Biochemist: The target is the cell envelope biogenesis protein TolA from Alcaligenaceae, or possibly one domain of it: MSIIKLSLSAIALSIPAVTFTAHAQTQAPMTNKEIDAQYKADQKKCDGLKGNDKDVCKKEAKATRDNAKADAKQAKKQAESRHDATKEKRNSAYDVAKEKCDAMSGNAKDACMADAKTRYGK

The starting binder is a 126-residue nanobody: QVQLQESGGGLVMTGGSLRLSCAVSGRTFNIRAVAWFRQAPGKEREFVSGMLWNDGSTYSADSVKDRFTISRDKTKNTVYLQMNSLKPEDTAVYYCAAGQSSIPSLISRPGFYDYWGQGTQVTVSS

Predicted starting complex, target first:
Amino acid sequence: MSIIKLSLSAIALSIPAVTFTAHAQTQAPMTNKEIDAQYKADQKKCDGLKGNDKDVCKKEAKATRDNAKADAKQAKKQAESRHDATKEKRNSAYDVAKEKCDAMSGNAKDACMADAKTRYGK
Amino acid sequence: QVQLQESGGGLVMTGGSLRLSCAVSGRTFNIRAVAWFRQAPGKEREFVSGMLWNDGSTYSADSVKDRFTISRDKTKNTVYLQMNSLKPEDTAVYYCAAGQSSIPSLISRPGFYDYWGQGTQVTVSS
């Protein structure tokens, strides 16, 4: 009967999808359109160079575009993975709460189940 | 749109140290590189040290790479230039610059940067 004493409210859903801390210094990832627009601007800046310097500059601009797109894809996949993990943890906590309710009967079990559903958004 | 403000310049003896600060404010979400340039009277503006924002890579002119260190305070949007073992030839106005590109081969070029501070004077006396 003391399931509430387990402090199930301690489930921390604190990881927002847009917050990335590993090595990224910018505030938000660029969209593909923004990345492509920056790539075109970089190419124009390279056009002021000659010979091998120009060729190196253009390869670096292409690498910068490709890396930005890869980072955006990785950030999206990491956000999805964190979301799925948070959902999985919530579902597992709900399953445990349900099992505790199964030790009860009658109105006590019904109240326990209703509370568990509210607490875990079921 | 983006504002840069340098501070920390002044007079120092040969062999001394200074730390310059560059506060970056405004719409900073597109800044991809920050650098220090300097200009002595009658000379062209020259690259000192720069940082690519996304991976933290740093670049320095050969004349200063053993003595000057660029760094960033991630919580304050502030970039620093630690200048050690100062020499009279380091006397110049030091400028902070910020750009929206992250192209390593362009980091030393003034035309790469979209935003500039007003500069801070550094004077190294004998």

Which site are we discussing?

Structural biologist: A mostly helical surface spanning target Q38 to T64, with Q27 and M30 in a loop. Numbering is sequential along each chain, not an antibody scheme. All structures and binding effects here are predicted by computation, not measured in a laboratory.

Biochemist: What would you expect from swapping the binder's I to K at position 103 and R to N at position 109?

Structural biologist: Both sit in CDR3, with unknown contacts because the starting binder has no reliable pose. Expect weaker binding, probably. The mutant cannot be placed either, and neither swap can be singled out.

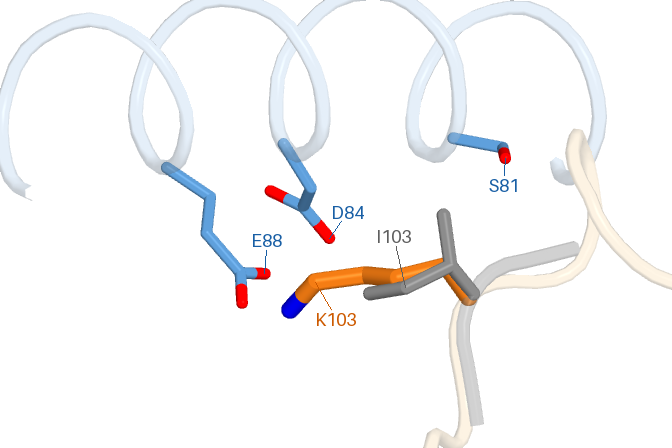
I to K at position 103, old binder overlaid on the new pose, with the old side chain gray, the new orange, and target S81, D84 and E88 blue. The close-ups each come from a single predicted structure, whose polar contacts are dashed; a bond that most other predictions lack is treated as absent in the text.

Biochemist: Compared with the start, does I to E at position 103 alone improve binding?

Structural biologist: No, predicted binding declines. There is still no dependable pose to explain it, though this position may disfavor a charge.

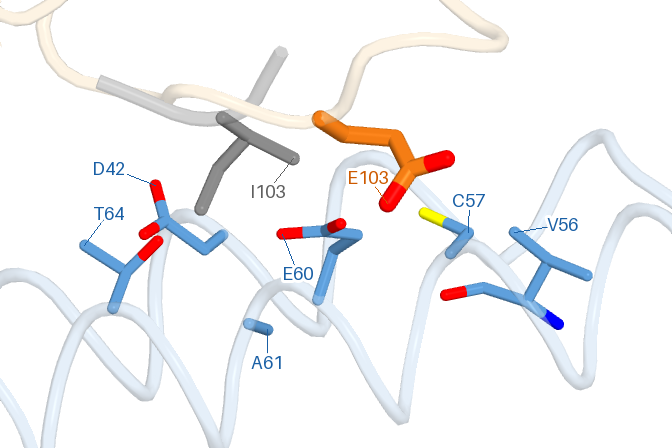
I to E at position 103, with target D42, E60, A61 and T64.

Biochemist: Does I to L at position 31, in CDR1, compromise binding?

Structural biologist: I31's contacts are unknown, and the mutant is predicted to roughly match the start. Its pose is also uncertain, but the similarity of these hydrophobic side chains may explain the tie. I31 stays.

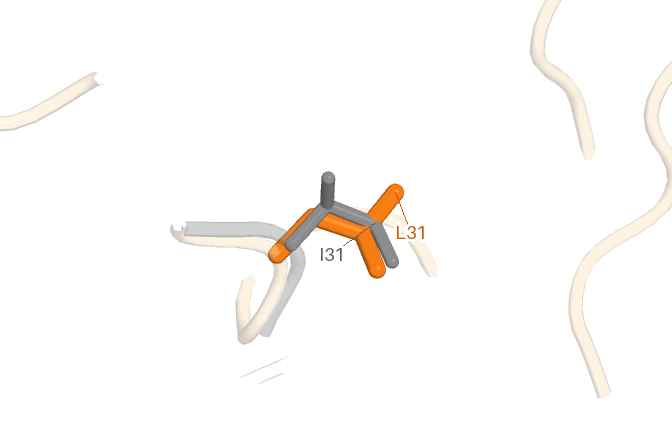
I to L at position 31, with no target residue near enough to draw.

Biochemist: Is binding preserved with I to H at position 103?

Structural biologist: No, it is predicted to fall, again without a trustworthy pose. A polar ring seems a poor substitute for the aliphatic side chain. The start remains the current lead.

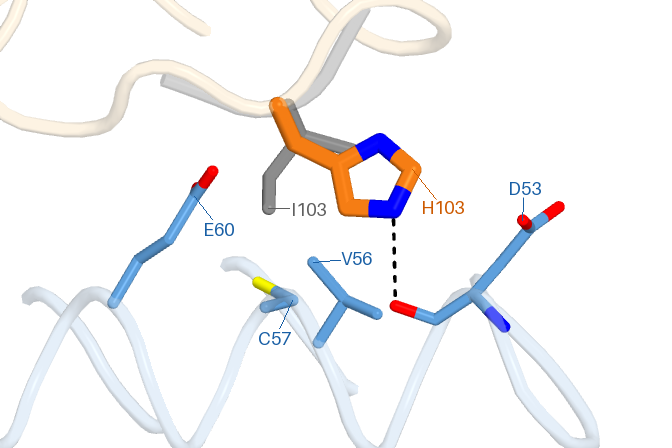
I to H at position 103, old binder overlaid on the new pose, with target D53, V56, C57 and E60.

Biochemist: What is your best estimate for F to D at position 29 with S to R at position 108?

Structural biologist: Neither F29 in CDR1 nor S108 in CDR3 has assignable contacts. The pair strengthens binding, by this prediction, and becomes the current lead. A credible pose emerges, with D29 resting against target Q27 and R108 lacking a consistent partner. Polar D may suit that glutamine better than F, but either swap could be responsible.

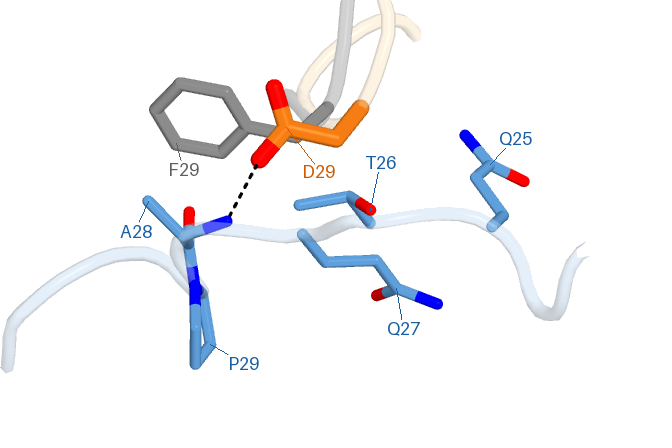
F to D at position 29, old binder overlaid on the new pose, with target Q25 through P29.

Biochemist: Quick check on F to Y at position 112: gain, loss, or wash?

Structural biologist: F112, in CDR3, hydrogen-bonds through its backbone to target K45. A predicted gain, and the swap is kept. Y112 hydrogen-bonds to the backbone of K45 and lies against target K45 and L49. The pose shifts, adding a backbone hydrogen bond from binder Q100 to target Q38 and a salt bridge from binder R109 to target D53. The added hydroxyl may help seat the whole loop.

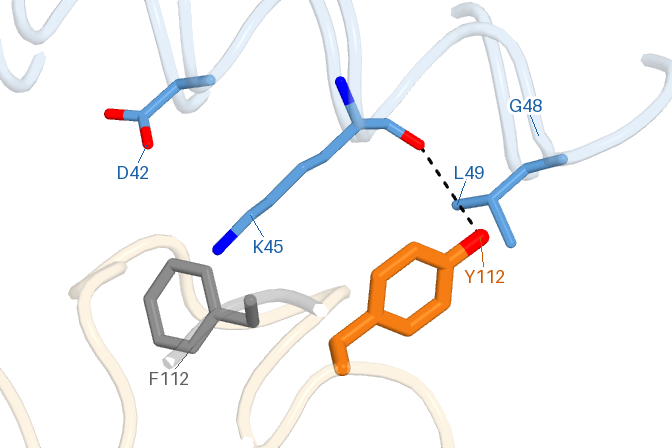
F to Y at position 112, with target D42, K45, G48 and L49.

Biochemist: What should I expect from S to T at position 101 plus D to F at position 114?

Structural biologist: In CDR3, S101 hydrogen-bonds to target D42, and D114 forms a salt bridge with target K45. Expect much weaker binding, with no reliable pose. Phenylalanine cannot replace the charge pairing, and threonine's methyl might crowd D42, but their effects cannot be separated.

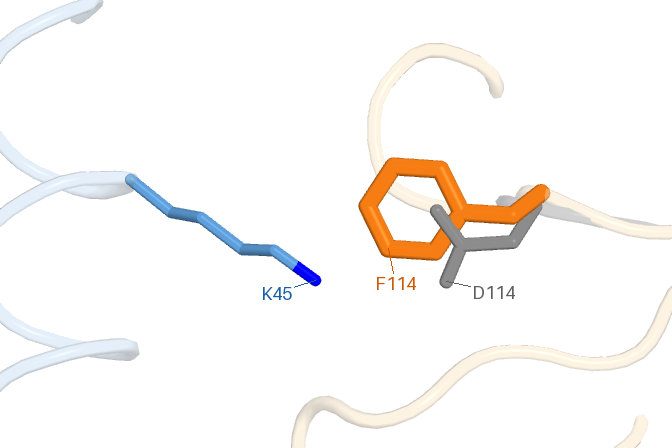
D to F at position 114, mutant overlaid on the earlier pose, with target K45.

Biochemist: Against the current lead, does L to P at position 106 improve binding?

Structural biologist: L106, in CDR3, nestles against target K45 and C57. No, predicted binding declines sharply, and the pose becomes uncertain. Proline has less reach and restricts the backbone, so it probably disturbs packing or loop shape.

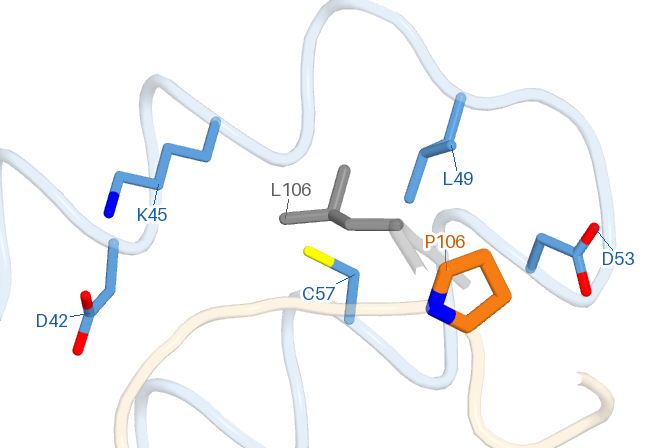
L to P at position 106, with target K45, L49 and C57.

Biochemist: Does S to N at position 105 with D to Q at position 114 compromise binding?

Structural biologist: S105, in CDR3, touches target C57 and hydrogen-bonds to target E60 through both backbone and side chain, while D114 pairs with target K45. Yes, modelled binding suffers badly, and no clear pose remains. Asparagine may be too large, and neutral glutamine cannot form a salt bridge. Either could account for it.

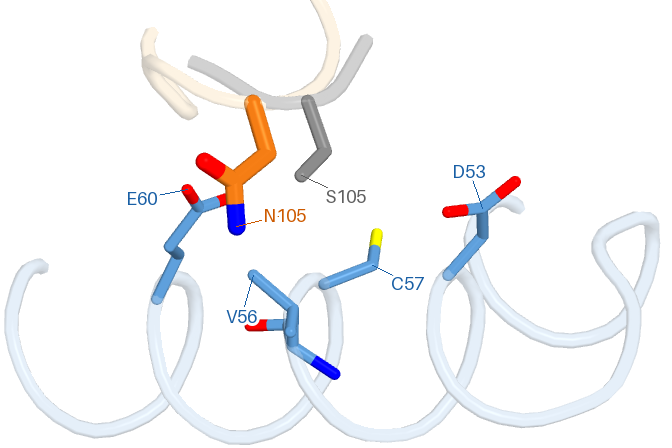
S to N at position 105, mutant overlaid on the earlier pose, with target V56, C57 and E60.

Biochemist: Is binding preserved with R to K at position 32 and Q to T at position 100?

Structural biologist: R32, in CDR1, only grazes target M30 and Q38, and the backbone of Q100, in CDR3, bonds to Q38. Preserved and improved, in the prediction, so this becomes the current lead. K32 makes the same glancing contacts, while T100 keeps the backbone bond and adds a hydrogen bond to target K45. That may help, although neither swap appears alone.

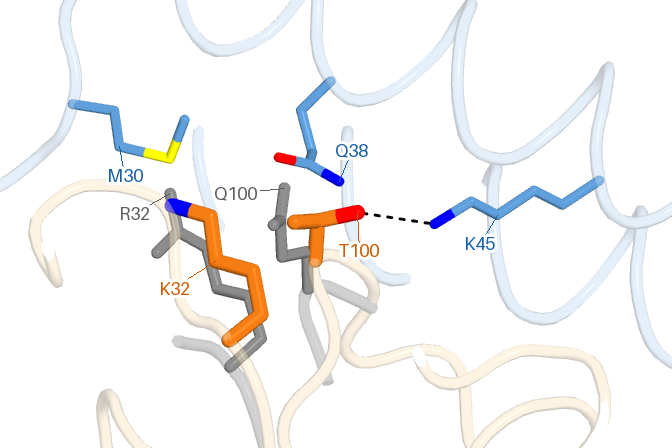
Q to T at position 100 and R to K at position 32, with target M30, Q38 and K45.

Biochemist: Would you estimate that S to T at position 102 with Y to F at position 112 strengthens, weakens or preserves binding?

Structural biologist: S102, in CDR3, brushes target T64, and Y112 now simply leans on target K45 and L49. Weakens, by the computed estimate. T102 and F112 keep those contacts, so the contacts do not explain the drop. It fits the earlier preference for tyrosine, though T102 may contribute.

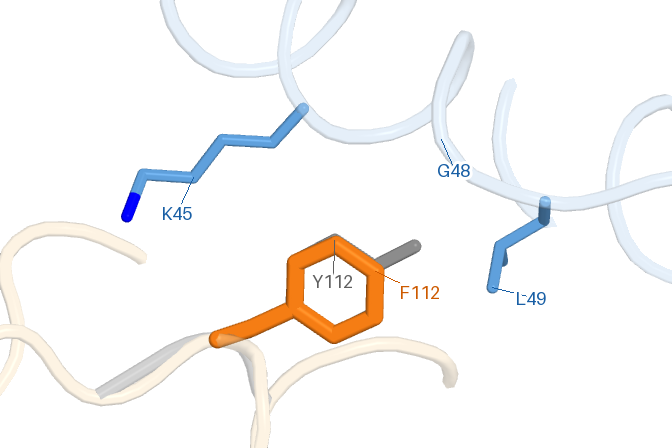
Y to F at position 112, old binder overlaid on the new pose, with target K45, G48 and L49.

Biochemist: R to E at position 109: gain, loss, or wash?

Structural biologist: R109 lies along target L49 and forms the salt bridge with target D53. A large predicted loss. E109 still touches L49, but the bridge is gone. The pose shifts, and binder Y112 leaves L49 while gaining a backbone hydrogen bond to target K45. Putting a negative charge near D53 probably turns attraction into repulsion.

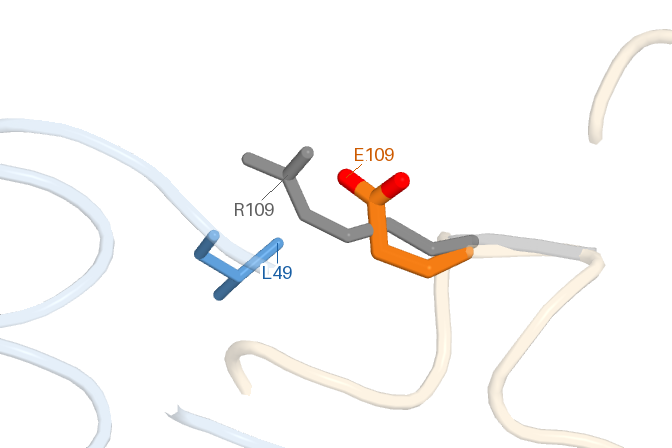
R to E at position 109, old binder overlaid on the new pose, with target L49.

Biochemist: What would you expect from I to Y at position 103?

Structural biologist: In the current lead, I103 tucks among target D42, E60, A61 and T64. Expect far weaker binding. The mutant has no convincing pose, perhaps because the bulky ring cannot fit that space.

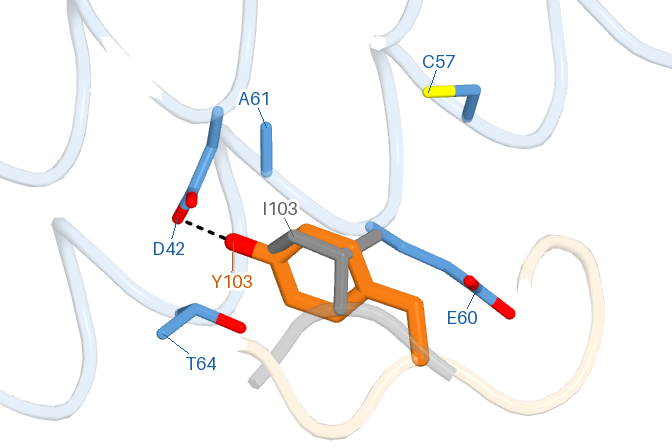
I to Y at position 103, with target D42, E60, A61 and T64.

Biochemist: Does G to I at position 99 improve on the current lead?

Structural biologist: G99, in CDR3, has no lasting contact with the target. Yes, predicted binding improves, and the swap is carried forward. I99 has no regular partner either, but binder S101 now packs against target K45. Binder Y112 gains hydrogen bonds from its own backbone to K45 and to the backbone of target L49, while binder T100 loses its bond to K45. The benefit looks indirect: replacing flexible glycine may steady the loop.

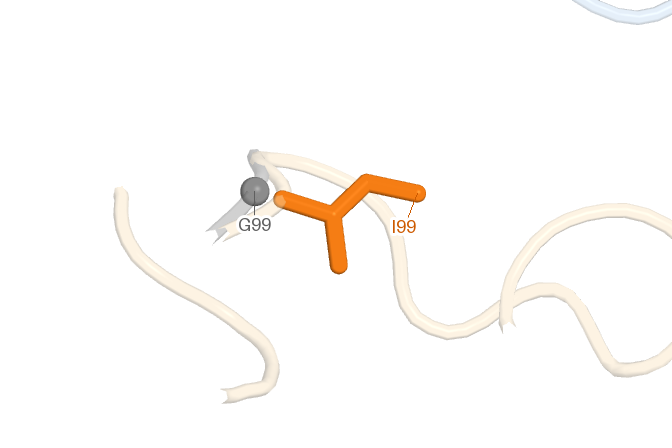
G to I at position 99, with no target residue near enough to draw.

Biochemist: Does S to Y at position 105 compromise binding?

Structural biologist: S105 still sits against target C57 and hydrogen-bonds to target E60. Yes, severely in the prediction, leaving no dependable pose. Along with the asparagine mutant, this suggests there is room only for a small side chain.

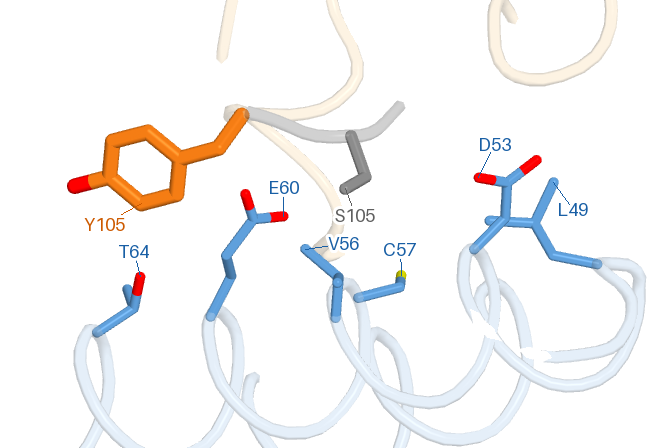
S to Y at position 105, mutant overlaid on the earlier pose, with target V56, C57 and E60.

Biochemist: Is binding preserved with P to N at position 104 and L to F at position 106?

Structural biologist: P104, in CDR3, rests on target E60, and L106 on target K45 and C57. No, computed binding is greatly reduced, and the pose is unresolved. Losing proline may loosen the loop, or phenylalanine may overfill leucine's place.

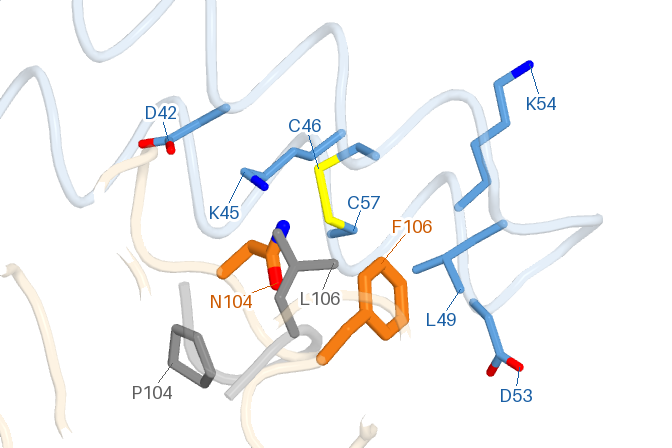
P to N at position 104 and L to F at position 106, mutant overlaid on the earlier pose, with target K45, L49 and C57.

Biochemist: What is your best estimate for I to T at position 103?

Structural biologist: I103 occupies its niche between target D42, E60, A61 and T64. The swap greatly weakens binding, by this prediction, and the mutant cannot be placed reliably. Threonine is branched like isoleucine but smaller and polar. Since the K, E, H and Y mutants also fare worse, both size and aliphatic character probably matter.

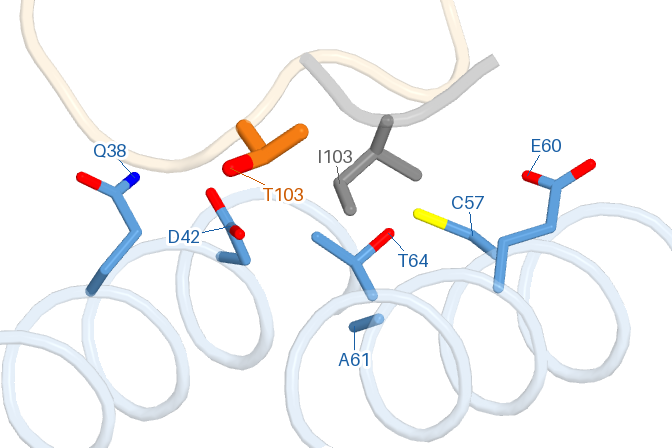
I to T at position 103, mutant overlaid on the earlier pose, with target D42, E60, A61 and T64.

Biochemist: Which design comes out best overall?

Structural biologist: The one combining F to D at position 29, R to K at 32, G to I at 99, Q to T at 100, S to R at 108 and F to Y at 112. It is predicted to bind far better than the start, with moderate confidence in its interface.

Its sequence is: QVQLQESGGGLVMTGGSLRLSCAVSGRTDNIKAVAWFRQAPGKEREFVSGMLWNDGSTYSADSVKDRFTISRDKTKNTVYLQMNSLKPEDTAVYYCAAITSSIPSLIRRPGYYDYWGQGTQVTVSS

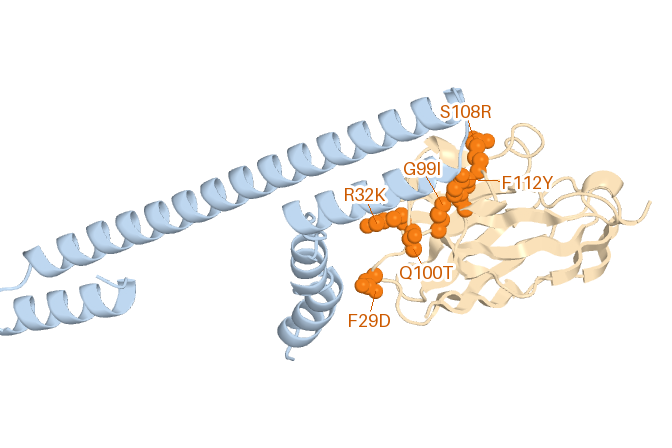
The whole final complex, target pale blue and binder pale orange, with side chains that differ from the start as orange spheres.

Biochemist: So what does this target want from a binder?

Structural biologist: The predictions favor an interface carried by CDR3. At its center are medium-sized aliphatic side chains, I103 against target A61, T64 and their acidic neighbors, and L106 against target K45 and C57. Between them, rigid P104 and small, hydroxyl-bearing S105 meet target E60.

Around that center, they favor matched polar groups: positive R109 for target D53, negative D114 for target K45, S101 for target D42, and the backbone of T100 for target Q38. Tyrosine is preferred to phenylalanine at 112, beside target K45 and L49, and isoleucine to glycine at 99, perhaps for loop shape. The case for S101, P104 and D114 is less certain, because they change only alongside other swaps.

The predictions argue against charged, polar or aromatic residues at 103, bulk at 105, proline and possibly a large aromatic ring at 106, a negative charge at 109, and probably losing the charge at 114.